# Reading the interface of a minibinder for alkyl hydroperoxide reductase C

Our target was bacterial alkyl hydroperoxide reductase C, represented by this sequence: MSLHLGDTAPDFEADTTEGRINFHDWIGDGWAVLFSHPADFTPVCTTELGETARLKDEFAKRQCKVIAVSVDSVEDHKAWSGDIEETQGRAVNFPIIGDENRKVAQLYDMLHPGEDDSSTVRSVFLIDPNKKGY

Our starting design was this 66-residue minibinder: QDHRSYVKIEYGTLSQFIYIMNAIIDLLQEARDKGLSLDQAWIKLFLILRRRFANEPDKDIELHLN

Predicted complex (target, then binder):
């Protein structure tokens, strides 16, 4: 496990299970958690998204939005959300980015150096509120 | 100019994911309760995560500045 402090969180536009977003505009005035998962339809990732759905209101109480990303399509994410609800007992209640072109993964350095460059490493990003006037 | 700092936390296990998410929630609550500045919140997050993983003595925790 490692911690990496970044200078400026990259902005981007992406399709999600909840529609197309502009990332910094979507965050608004609060915090955001962005997390990557390697692949849809896996037991570990299914549990991670289920737990995140359980915690979403705790984040929201503290002015923090949650969003996930993987290289799978938005259509795959929507199909997978049905499986998550069936197995975890809770609907996915946050957007999942379909990053098929790996744009977000490249911006946030999520791609694993190795044999399988089609999936992202396991990362959580905490992004602070927009600083205006500084 | 809009500016958002961030931290990247790479993890390997489901248990680490769950801990990280709850640690963020606790940090954000403390930041509200005590009026922490962004710099104070970041330092506290790093210390909380470092302390948790220090209970596993073979784990490395590194702060990387860009």

Let's begin with the site. The binder's first strand paired with the target strand around Val124 and Leu126, and its second ran beside target Leu3 and Leu5. Its first helix lay across target Val33, Phe35 and Phe59, while its second reached target Trp31 and Asp128.

None of these binders was made or assayed, so every structure and binding effect is a prediction. Each mutant was built on the best binder so far, the baseline, and compared with it.

## Arg4Lys + Leu28Phe

Arg4, in the binder's opening loop, hydrogen-bonded to the target backbone at His24, Gly28, Gly30 and Asp128. Leu28, in the first helix, rested against target Trp31, Arg62 and Cys64.

The pair was expected to hurt. Of those hydrogen bonds, Lys4 kept only the one to target Gly28, while Phe28 kept leucine's partners. Lysine probably could not replace arginine's broad array of donors, though the bulkier ring may also have contributed.

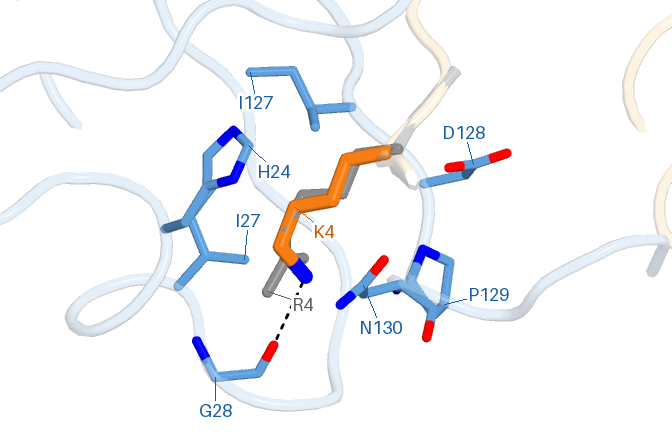
Arg4Lys, with the old side chain gray, the new one orange and target residues, including His24, Gly28 and Asp128, blue. Each close-up shows one of several predicted models, with close polar atoms joined by dashes; some don't hold up in repeat predictions, and the text doesn't count them.

## Ile24Arg + Leu38Ile

Ile24, in the first helix, met target Val33, Phe59 and Leu126. Leu38, in the second, touched target Trp31, Asp128, Pro129 and Lys131.

These mutations were expected to hurt badly. The binder could no longer be placed reliably, so we have no new contacts to inspect. A charge forced into a hydrophobic patch is the likeliest cause, although the two mutations were not separated.

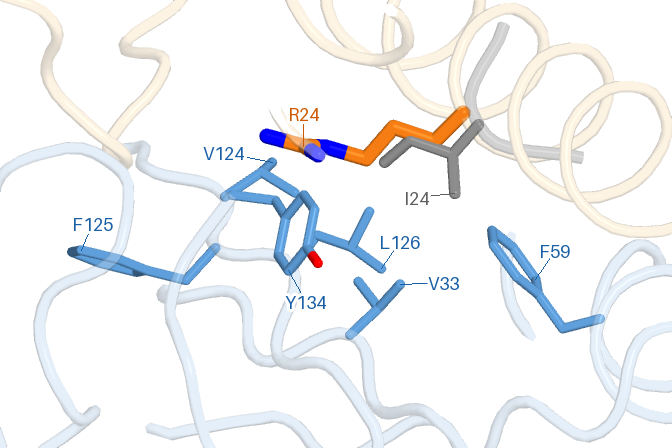
Ile24Arg with target Val33, Phe59 and Leu126.

## Gln29Asp

Further along the first helix, Gln29 leaned on target Arg62 and hydrogen-bonded to it.

Aspartate was expected to make little difference. It formed a salt bridge with the same arginine, perhaps just trading one polar contact for another of similar value.

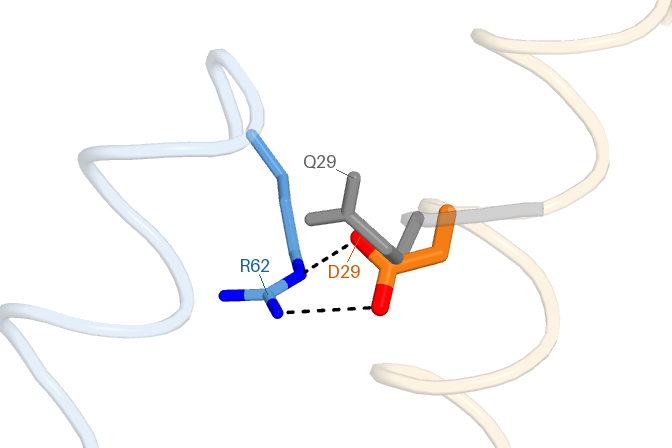
Gln29Asp beside target Arg62.

## Asp2Val + Asn66Ile

Now consider the binder's two ends, where Asp2 hydrogen-bonded to target Asn130, and Asn66 to target His4.

This mutant was expected neither to help nor to hurt. Val2 still touched target Asn130, but Ile66 had no stable partner. Both hydrogen bonds disappeared, suggesting they had contributed little.

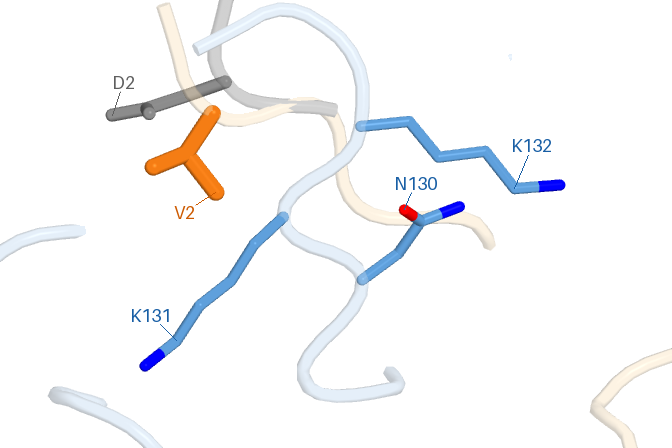
Asp2Val with target Asn130, Lys131 and Lys132.

## Asp2Asn

Here the same loop aspartate, hydrogen-bonded to target Asn130, became its neutral amide.

No real change was expected. Asn2 kept the contact without the hydrogen bond, so again the charge appeared dispensable.

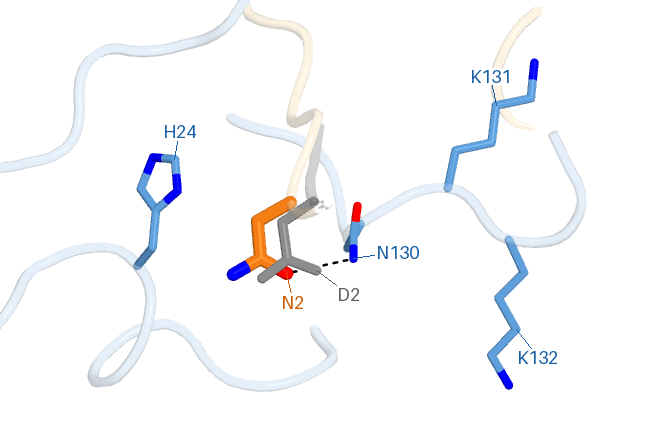
Asp2Asn with target His24, Asn130 and Lys131.

## Leu63Glu

In the binder's second strand, Leu63 made a hydrophobic contact with target Leu5.

Glutamate was expected to leave binding about where it was. It found no lasting partner, and the binder's neighbouring Glu62 lost its backbone hydrogen bond to target Leu3. The contacts don't explain why those losses were tolerated.

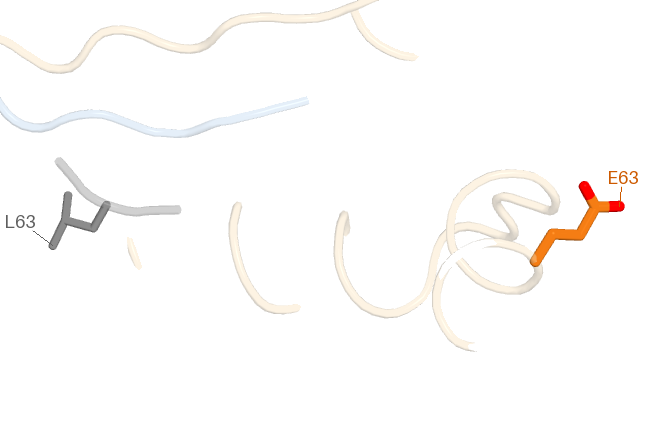
Leu63Glu, with the old binder laid onto the new pose and no target residue near enough to draw.

## Leu38Ser

Back in the second helix, Leu38 sat among target Trp31, Asp128, Pro129 and Lys131.

Serine was expected to help, and this mutant became the baseline. Ser38 hydrogen-bonded to target Asp128 and Lys131. Because this mutation came alone, we can give it the credit. A small polar residue probably suited those charged neighbours better than leucine, whose side chain offered them no hydrogen bonds.

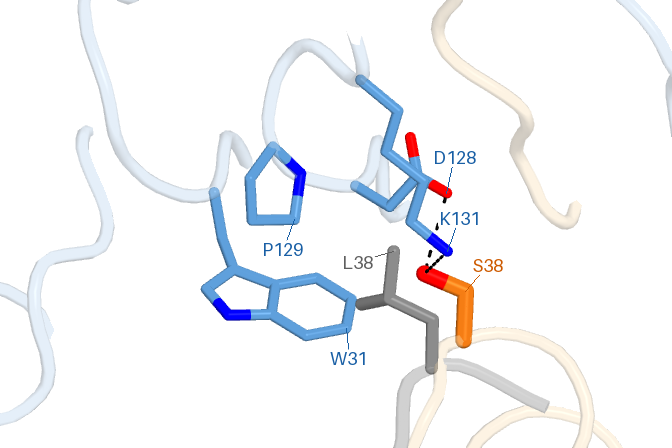
Leu38Ser among target Trp31, Asp128, Pro129 and Lys131.

## Leu28Val + Asn66Leu

Leu28 reached from the first helix to target Trp31, Arg62 and Cys64. In this baseline, the binder's terminal Asn66 only grazed target Leu5, Gly6 and Asp7.

The expected effect was roughly neutral. Val28 retained only target Trp31, while Leu66 settled against target Leu5 and Gly6. Either both changes mattered little, or a gain offset a loss.

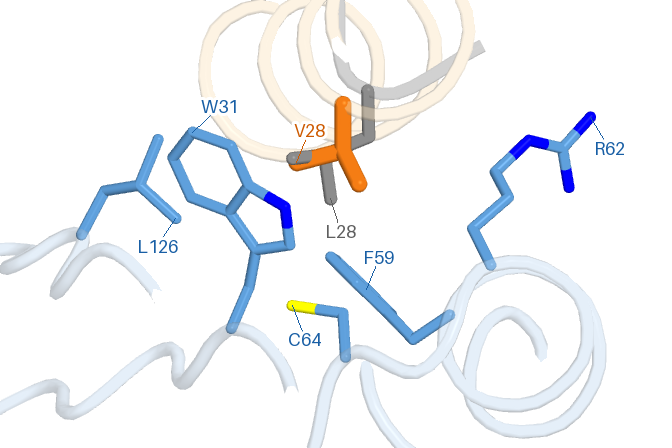
Leu28Val with target Trp31, Arg62 and Cys64.

## Val7Lys + Ser38Asp

Val7, in the first strand, nestled among target Leu3, Leu5 and Leu126. The binder's Ser38 held its hydrogen bonds to target Asp128 and Lys131.

Together, the mutations were expected to hurt. Lys7 kept its backbone pairing but lost packing against target Leu3 and Leu126. Asp38 formed a salt bridge with target Lys131, yet brought its negative charge close to target Asp128. A charge among leucines, repulsion between acids, or both could account for the result.

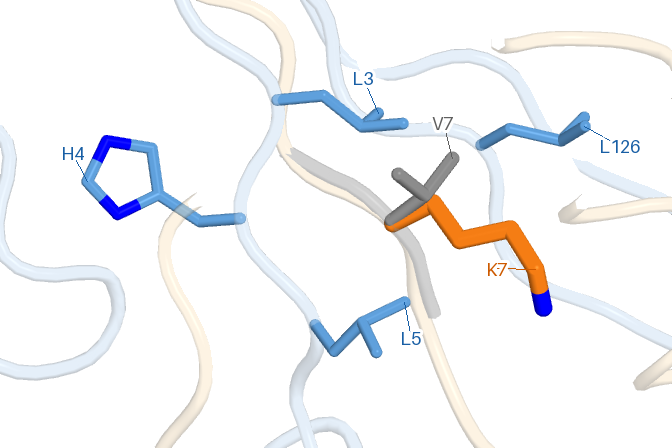
Val7Lys with target Leu3, Leu5 and Leu126.

## Gly12Trp + Phe46Thr

Gly12, in the loop after the first strand, scarcely reached target Arg122. Phe46, in the second helix, lay against target Leu3.

Binding was expected to stay much the same. Trp12 merely brushed target Met1 and Arg122, and Thr46 still met target Leu3. Apparently the added ring found little to grip, and the removed one was not essential.

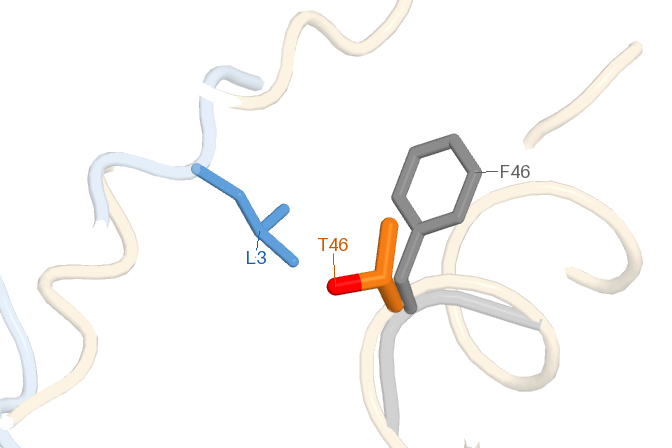
Phe46Thr beside target Leu3.

## Glu10Gln + Glu62Gln

These glutamates, one in each binder strand, made backbone hydrogen bonds to target Ser2 and Leu3, respectively.

Removing both charges was expected to have little effect. The backbone bonds survived, and Gln10 added a hydrogen bond to target Ser2. This fits positions that worked mainly through their backbones.

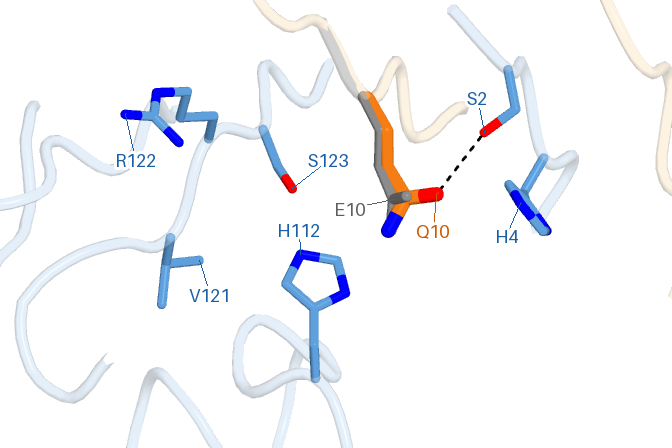
Glu10Gln with target Ser2, His4 and Arg122.

## Ile9Val + Glu10Arg

In the first strand, Ile9 touched target Met1 and Leu3 and paired with the backbone of target Val124. Its neighbour Glu10 paired with target Ser2.

Neither help nor harm was expected. Val9 kept the pairing but lost the packing, and Arg10 left target Ser2 to skim target Arg122 and Ser123. This strand's contacts with the target's first few residues may therefore have been secondary.

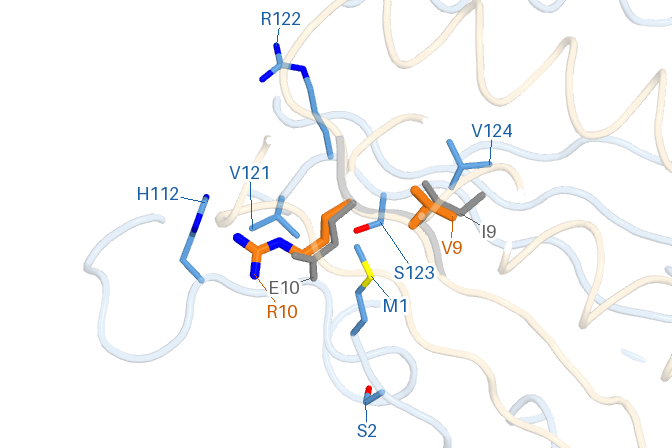
Ile9Val + Glu10Arg with target Met1, Ser2, Arg122 and Val124.

## Glu10Leu + Tyr11His

Glu10, remember, paired with target Ser2. Tyr11, in the following loop, hydrogen-bonded to target Glu48 and lay along target Arg122, Ser123 and Val124.

The mutant was expected to bind about as well as the baseline. Leu10 preserved the pairing. His11 lost target Glu48 and Val124 but kept a backbone hydrogen bond to target Arg122, which may have been enough to hold the loop.

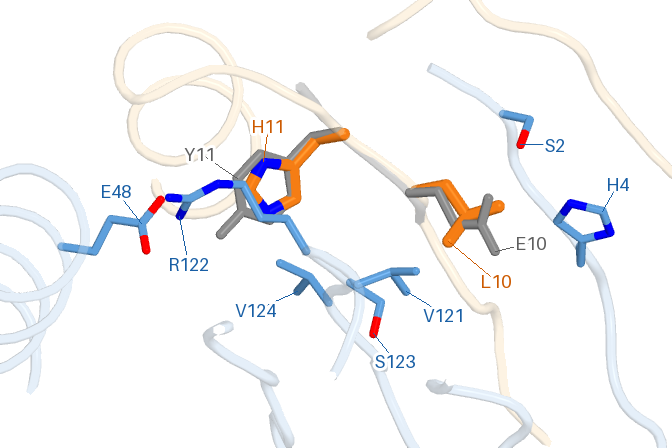
Glu10Leu + Tyr11His with target Ser2, Glu48, Arg122 and Ser123.

## Tyr6Met + Trp42Leu

Tyr6, in the first strand, covered target Gly6, Thr8, Ala9, Phe125 and Ile127. Trp42, in the second helix, pressed against target Leu5, Trp31, Leu126 and Asp128.

This combination was expected to help, and both mutations entered the baseline. Met6 reached target Tyr108 and added a backbone hydrogen bond to target Asp7. Leu42 kept target Trp31, Leu126 and Asp128, while the binder's Ser38 gained contact with that tryptophan. Smaller side chains may have let the binder seat more comfortably, but we cannot credit either alone.

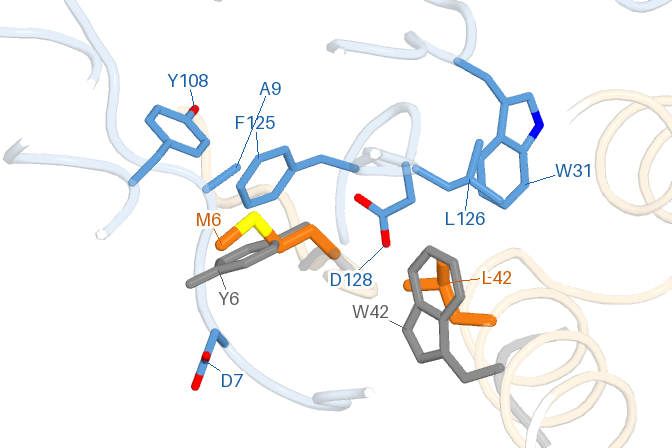
Tyr6Met + Trp42Leu with target Asp7, Trp31, Tyr108 and Leu126.

## His3Arg

In the binder's opening loop, His3 made a backbone hydrogen bond with target Lys131.

Arginine was expected to change little. It made the same bond, presumably because that contact needed no particular side chain.

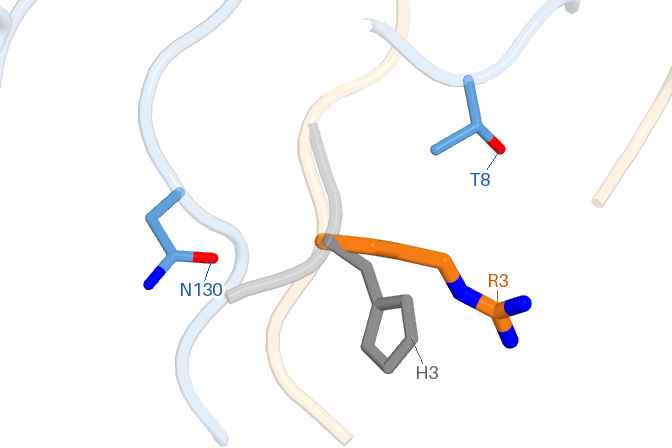
His3Arg with target Thr8 and Asn130.

## Met6Tyr + Leu27Ile

The binder's Met6 touched target Asp7, Ala9, Tyr108, Phe125 and Ile127. Leu27, in the first helix, had only glancing contact with target Leu126.

Restoring tyrosine alongside the new isoleucine was expected to help, and both were carried forward. Tyr6 lay against target Thr8, Ala9, Phe125 and Ile127, while Ile27 had no consistent target contact. Some backbone pairing with the start of the target chain was lost, so the contacts offer no clear explanation. The ring may have fitted well with the binder's Leu42 in place, or isoleucine may have acted within the binder.

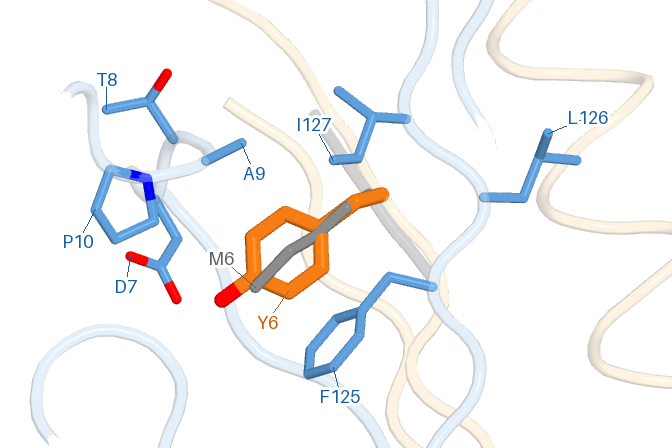
Met6Tyr with target Thr8, Ala9, Phe125 and Ile127.

## Asp60Leu + Leu65Arg

Asp60, in a binder loop, hardly met target Met1. Leu65, in the second strand, contacted target Leu3 and Leu5 and paired with the target backbone at His4, Gly6 and Asp7.

Little change was expected, and the baseline stood. Leu60 only brushed target His112. Arg65 kept target Leu3 and much of the backbone pairing, perhaps because its long aliphatic stem partly stood in for leucine.

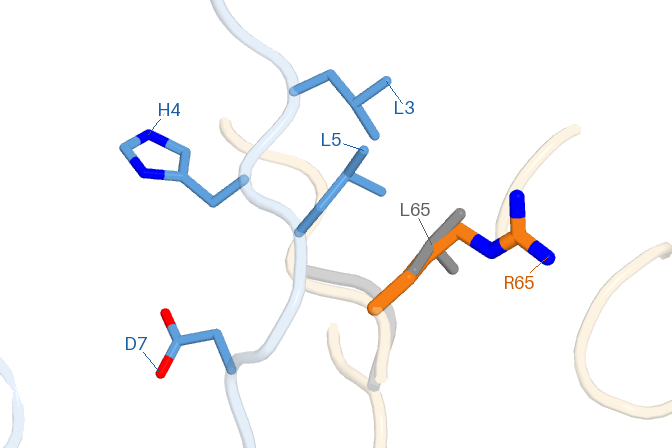
Leu65Arg with target Leu3, His4, Leu5 and Asp7.

## Leu27Ile + Leu38Ser + Trp42Leu: the best design

With tyrosine back at position 6, the best design differed from the start by these three mutations. Together they were expected to help greatly, and the interface was predicted with confidence.

Here is its sequence: QDHRSYVKIEYGTLSQFIYIMNAIIDILQEARDKGLSSDQALIKLFLILRRRFANEPDKDIELHLN

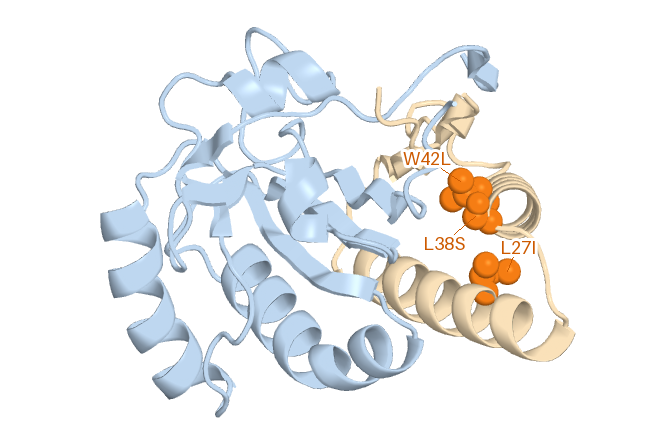
The whole final complex, with the target pale blue, the binder pale orange and the side chains that differ from the start as orange spheres.

So what did this target want? The predictions favored a binder strand paired with target Val124 and Leu126, with a hydrophobic residue at binder position 7 and Tyr6 against target Phe125 and Ile127. Just before that strand, the binder's Arg4 donated hydrogen bonds to the target backbone. The first helix presented a hydrophobic face of Leu14, Phe17, Ile20, Met21, Ile24, Ile25 and Leu28, though most of these were never varied.

In the second helix, the clearest predicted preference was for small, neutral, polar serine at position 38, beside target Asp128 and Lys131. Leucine at binder position 42 also belonged to the favored combination. Binder positions 2, 3, 10, 62 and 66 tolerated the substitutions tried.

As for what to avoid, the evidence came from paired mutations, so treat it as inference. The predictions argued against charges at the binder's hydrophobic positions 7 and 24, an acid at position 38, and lysine at position 4 together with phenylalanine at 28. They favored keeping the hydrophobic contacts uncharged and offering hydrogen bonds where the target's surface turned polar.